Scientist: The target is a globin domain-containing protein from Mytilus: MGALKSKFKGSKSKSSQKAKTKIHLPESSSAKKTVDPRLPFQTYRQIFSLRNAWKAVTRSMEETAKENLMRFLKKHEQYAEYFPSYDTNKSEEDIKDSFEFENDALEIFGLFDDVVNNLEEVDKALVEISHVFSTNEKISEILKAMDPTFMGLLSEILGDRYTETTEENFRLLYDFVLTEGEKCIGGKS

The starting binder is a nanobody: EVQLVESGGGLVQPGGSLRLSCAASGFTSGVPRLIGWVRRAPGKGEELVARLYLSRGSTSYADSVKGRFTISADISKNTAYLQMNSLRVEDTAVYYCAKIGISPSKGGLSATYWGQGTLVTVSS

Where do they meet?

Colleague: At a mostly helical, acidic site. Numbering each chain sequentially, the binder's CDR1 lies against target Glu107, CDR2 reaches Glu62, Glu102 and Asp113, and CDR3 meets Tyr82 and Asn136. Every structure and binding outcome here is a prediction from modeled complexes, not a measurement.

Scientist: What does Arg56→Asp/Pro104→Leu/Lys106→Gly do to the binder?

Colleague: It scores level with the start, which remains the working design. Position 56 trades hydrogen bonds with target Thr58 for one with Met61's backbone. Position 104 keeps target Asn136 but exchanges Tyr82 and Ile142 for Phe83, while Gly106 grazes Pro84. Opposing effects could be cancelling.

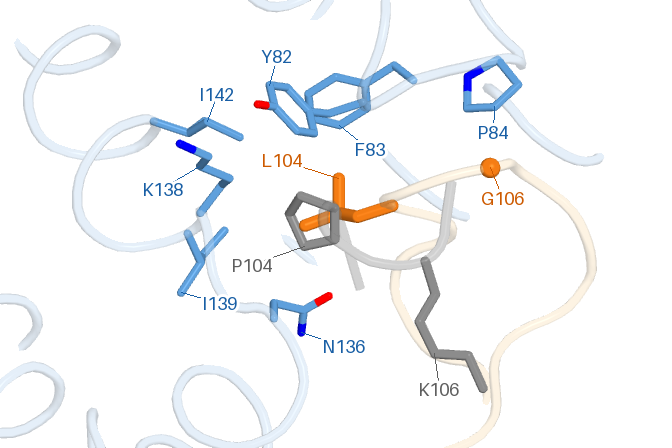
Pro104→Leu/Lys106→Gly near target Tyr82, Phe83, Pro84 and Asn136, with old side chains gray, new ones orange and target residues blue. Throughout, dashed lines are the polar contacts of just the one model drawn; the discussion ignores those that don't recur across predictions.

Scientist: And Ala111→Trp, in CDR3?

Colleague: Predicted affinity is essentially unchanged, so alanine stays. The pose shifts, but neither side chain steadily touches the target.

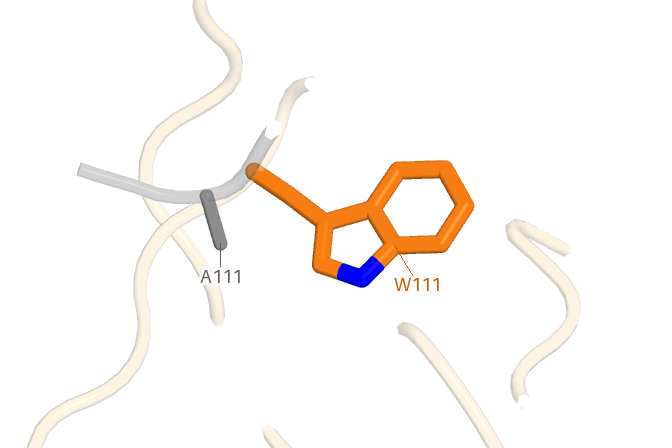
Ala111→Trp, with the old binder laid onto the new pose.

Scientist: What about Pro104→Leu alone?

Colleague: It is computed to be favorable and becomes the working design. Proline rests against target Tyr82, Asn136 and Ile142, whereas leucine, in a shifted pose, keeps only Tyr82. The contacts don't explain the gain, though removing proline's backbone constraint may let CDR3 settle differently.

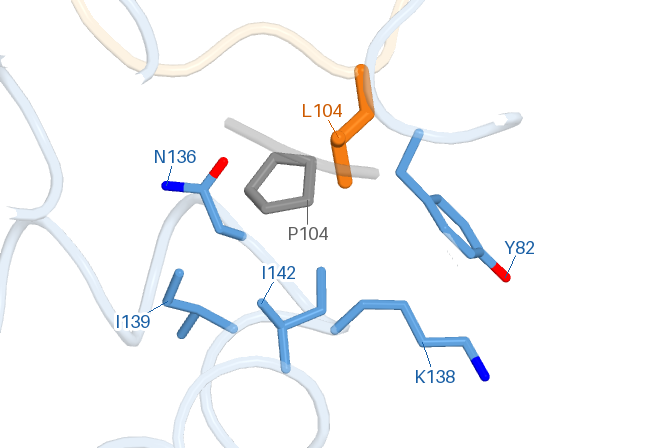
Pro104→Leu beside target Tyr82, Asn136 and Ile142.

Scientist: How does Leu34→His fare in CDR1?

Colleague: It scores below the working design and is dropped. Leucine lies against target Leu106 and Glu107. Histidine hydrogen-bonds to Asn103 and Glu107 but leaves Leu106, and binder Tyr53 loses its bond to target Asp113. The new polar bonds apparently don't repay those losses.

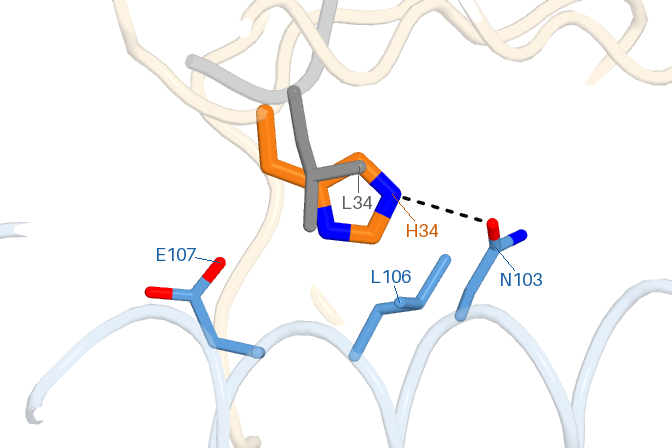
Leu34→His beside target Asn103, Leu106 and Glu107.

Scientist: And Ile100→Leu, in CDR3?

Colleague: The predicted effect is neutral, so isoleucine stays. Its packing against target Asn103 gives way to a glancing contact with Glu107, while binder Lys99 gains a salt bridge to target Glu128, perhaps an even trade.

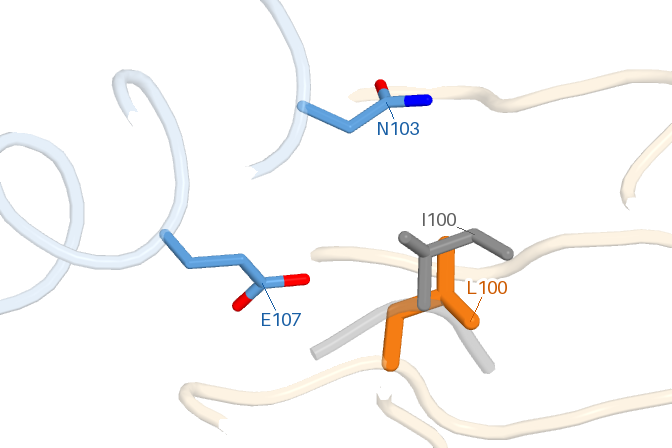
Ile100→Leu near target Asn103 and Glu107.

Scientist: What happens with Arg33→Trp/Leu34→Asn/Leu109→Tyr?

Colleague: Predicted affinity is far lower, and the variant is discarded. It has no reliable pose, so only the old contacts offer clues. Binder Arg33 forms salt bridges with target Glu107, Asp114 and Glu128, Leu34 covers target Leu106, and Leu109 only brushes Glu100. Removing a positive charge from that acidic cluster is plausibly costly, but the blame can't be apportioned.

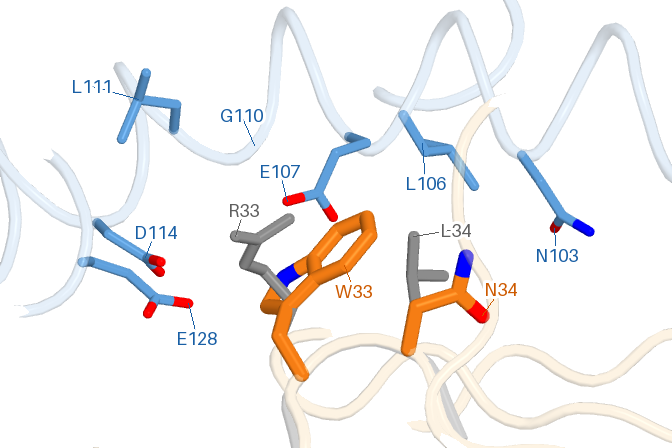
Arg33→Trp/Leu34→Asn laid onto the earlier pose, near target Leu106, Glu107, Asp114 and Glu128.

Scientist: What about Ile102→Leu?

Colleague: This variant is superior by the score and is carried forward. The CDR3 leucine keeps isoleucine's contacts with target Glu107 and Ile108 and adds Asp104 and Asn136, so branching farther from the backbone may fit better. The bridge from binder Lys99 to target Glu128 also appears, but it accompanies neutral and unfavorable variants too.

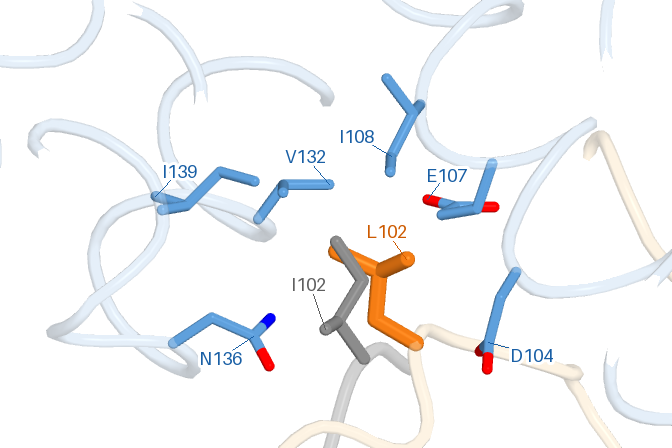
Ile102→Leu among target Asp104, Glu107, Ile108 and Asn136.

Scientist: And Ser58→Asn, in CDR2?

Colleague: It scores about the same, and serine stays. Both hydrogen-bond to target Glu62, and asparagine's extra packing there seems to add little.

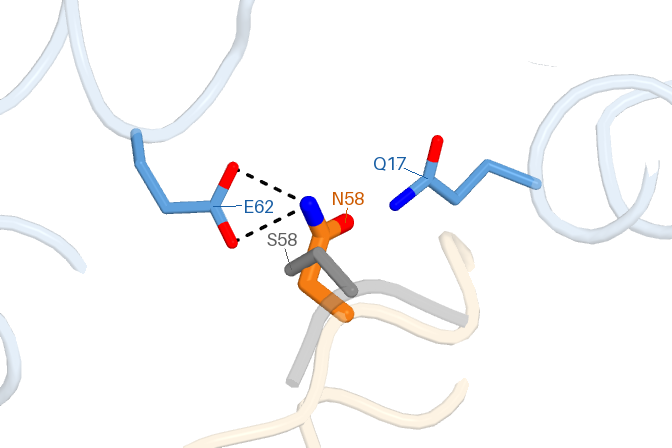
Ser58→Asn near target Gln17 and Glu62.

Scientist: What does Arg56→Gly do?

Colleague: The predicted effect is negative, so arginine stays. In the working design it hydrogen-bonds to target Thr58, leans on Met61 and pairs with Asp113. Glycine has no side chain to replace those contacts. The earlier aspartate at least bonded to the target's backbone, though its companion substitutions obscure any cost.

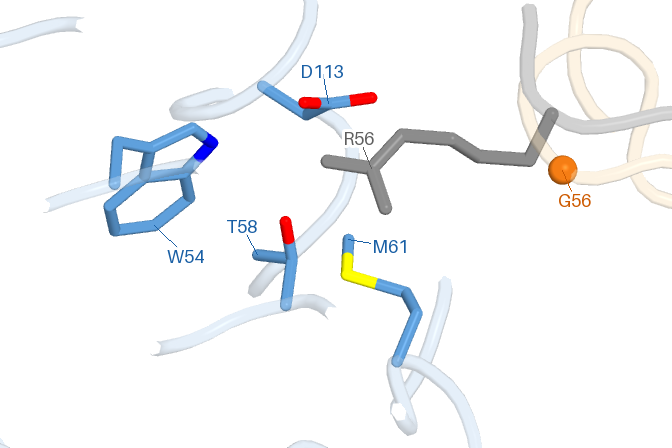
Arg56→Gly near target Thr58, Met61 and Asp113.

Scientist: And Pro32→Ile, in CDR1?

Colleague: Predicted affinity is higher, making this the working design. Neither residue steadily contacts the target. Neighboring Arg33 gains packing against target Glu107 and a hydrogen bond to Gly110's backbone, although its packing against Asp114 goes, as does binder Thr28's against target Val127. The benefit may be indirect, through how the loop presents Arg33.

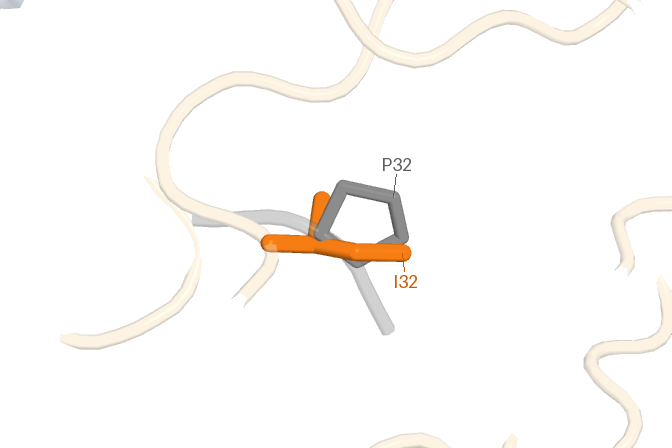
Pro32→Ile, with no target residue close enough to draw.

Scientist: How about Arg51→Gly, in CDR2?

Colleague: It is computed to be strongly unfavorable and is dropped. Arginine lies against target Phe99, forms a salt bridge with Glu102 and hydrogen-bonds to Asn103. Glycine merely grazes Phe99, the pose moves, and binder Ser103 loses its bonds to target Asp104. That suggests Arg51 anchors the wider interface.

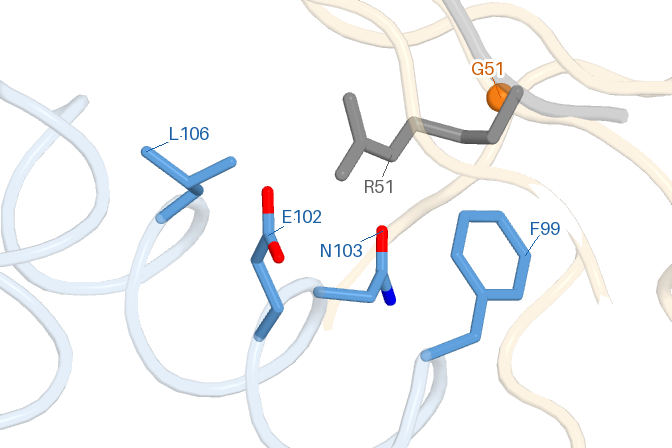
Arg51→Gly beside target Phe99, Glu102 and Asn103.

Scientist: What comes of Val31→Ile/Lys106→Ser/Ala111→Val?

Colleague: It roughly ties with the working design and isn't kept. Position 31 moves from target Glu128 to Val127 and His131, position 106 loses a faint contact with Thr135, and 111 still has no steady partner. These look like exchanges at the interface's edge.

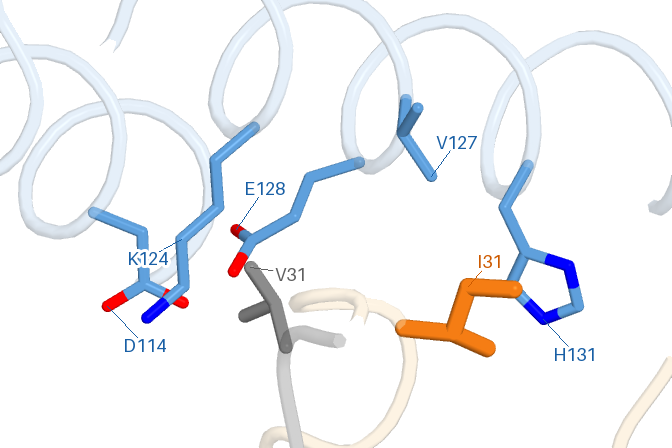
Val31→Ile near target Val127, Glu128 and His131.

Scientist: And Gly108→Lys, in CDR3?

Colleague: The predicted effect is negligible, so the working design stands. Glycine has no steady contact, and lysine only skims target Glu100. Positive charge without a firm partner seems to offer little.

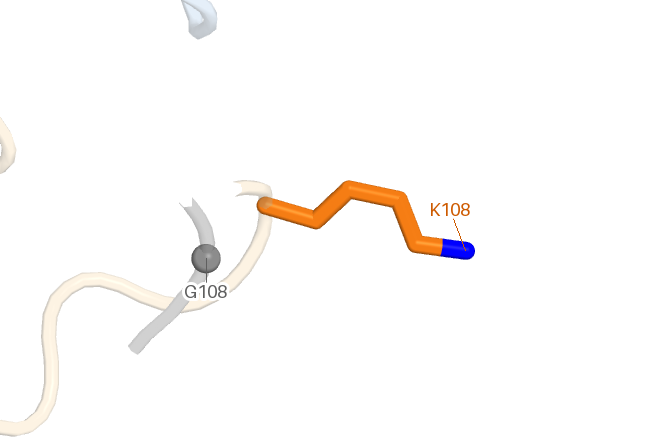
Gly108→Lys, with no target residue within drawing range.

Scientist: What about Arg51→Ser/Ser103→Asn/Lys106→Ser?

Colleague: That variant is inferior by the score and is set aside. Ser51 loses arginine's bridge to target Glu102 and hardly reaches Phe99 and Asn103. Binder position 103 gives up its hydrogen bonds to target Asp104, while 106 stays marginal. This fits an anchoring role for Arg51 without isolating it.

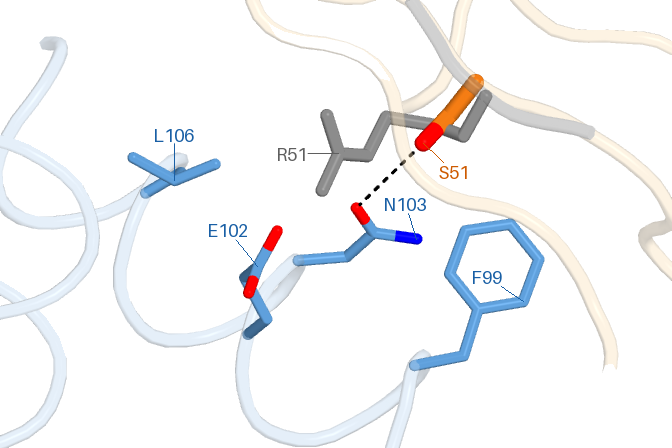
Arg51→Ser beside target Phe99, Glu102 and Asn103.

Scientist: And Lys106→Gly alone?

Colleague: Predicted affinity hardly moves, and lysine stays. A slight touch on target Thr135 becomes one on Pro84, suggesting this side chain contributes little here.

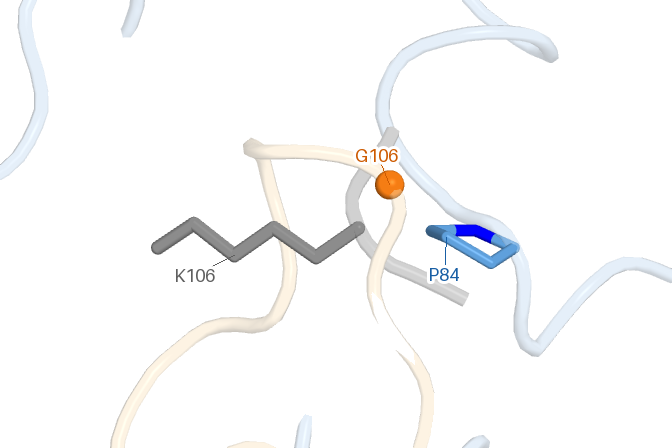
Lys106→Gly near target Pro84, with the old binder laid onto the new pose.

Scientist: How does Thr28→Met fare?

Colleague: It is computed to be neutral and isn't adopted. This CDR1 threonine scarcely reaches target Lys124, and the longer methionine finds no lasting contact.

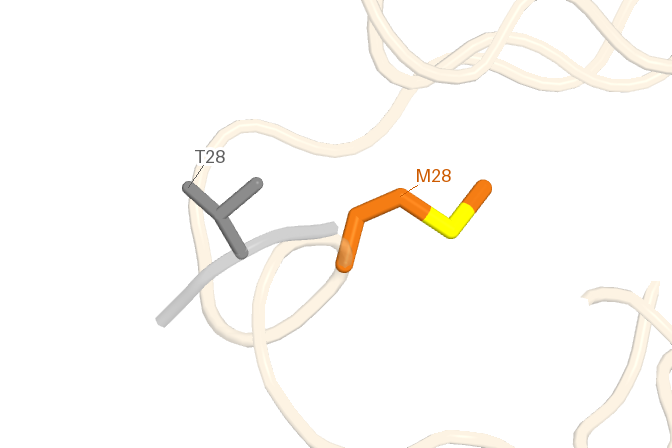
Thr28→Met, with the old binder laid onto the new pose.

Scientist: And Ser105→Gly/Gly108→Lys/Ala111→Val?

Colleague: It scores above the working design and replaces it. Where Ser105 rests against target Tyr82, Gly105 makes a backbone-to-backbone hydrogen bond with it. Lys108 and Val111 have no steady contacts. Elsewhere, binder Lys99 gains a bridge to target Glu107, while Ser60 loses its bond to target Glu102. Glycine's flexibility may help CDR3 approach Tyr82, but no variant isolates it, so the credit belongs to the combination.

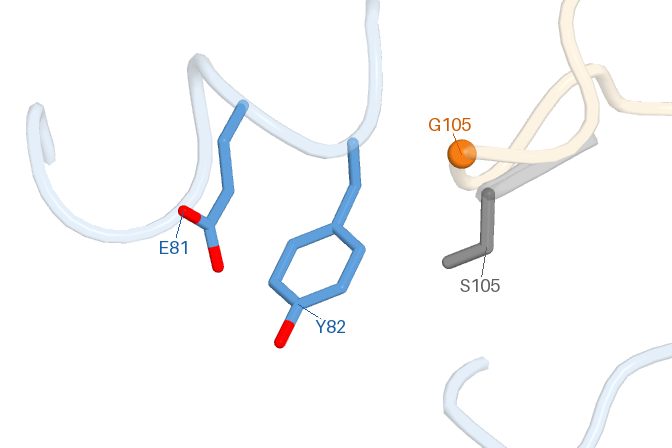
Ser105→Gly beside target Glu81 and Tyr82.

Scientist: Which design is best overall?

Colleague: The one carrying Pro32→Ile/Ile102→Leu/Pro104→Leu/Ser105→Gly/Gly108→Lys/Ala111→Val, with predicted affinity far higher than the start's and a confidently modeled interface: EVQLVESGGGLVQPGGSLRLSCAASGFTSGVIRLIGWVRRAPGKGEELVARLYLSRGSTSYADSVKGRFTISADISKNTAYLQMNSLRVEDTAVYYCAKIGLSLGKGKLSVTYWGQGTLVTVSS

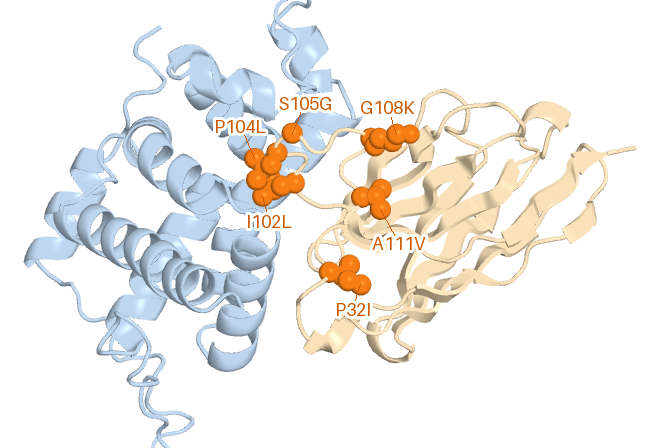
The final complex, with the target pale blue, the binder pale orange and side chains that differ from the start as orange spheres.

Scientist: So what does this target want from a binder?

Colleague: The predictions favor arginines placed against its acidic residues: binder Arg51 at target Glu102, Arg56 at Asp113 and, on less direct evidence, Arg33 among Glu107, Asp114 and Glu128. They favor leucines alongside, at binder position 34 against target Leu106 and at 102 against Ile108. They also prefer isoleucine at binder 32 and leucine at 104 over proline, and the best model bonds the CDR3 backbone to target Tyr82.

They argue against shortening Arg51 or Arg56, or trading Leu34 for a polar residue. Added bulk or charge at loosely engaged binder positions, such as 28, 108 and 111, is predicted to do little alone.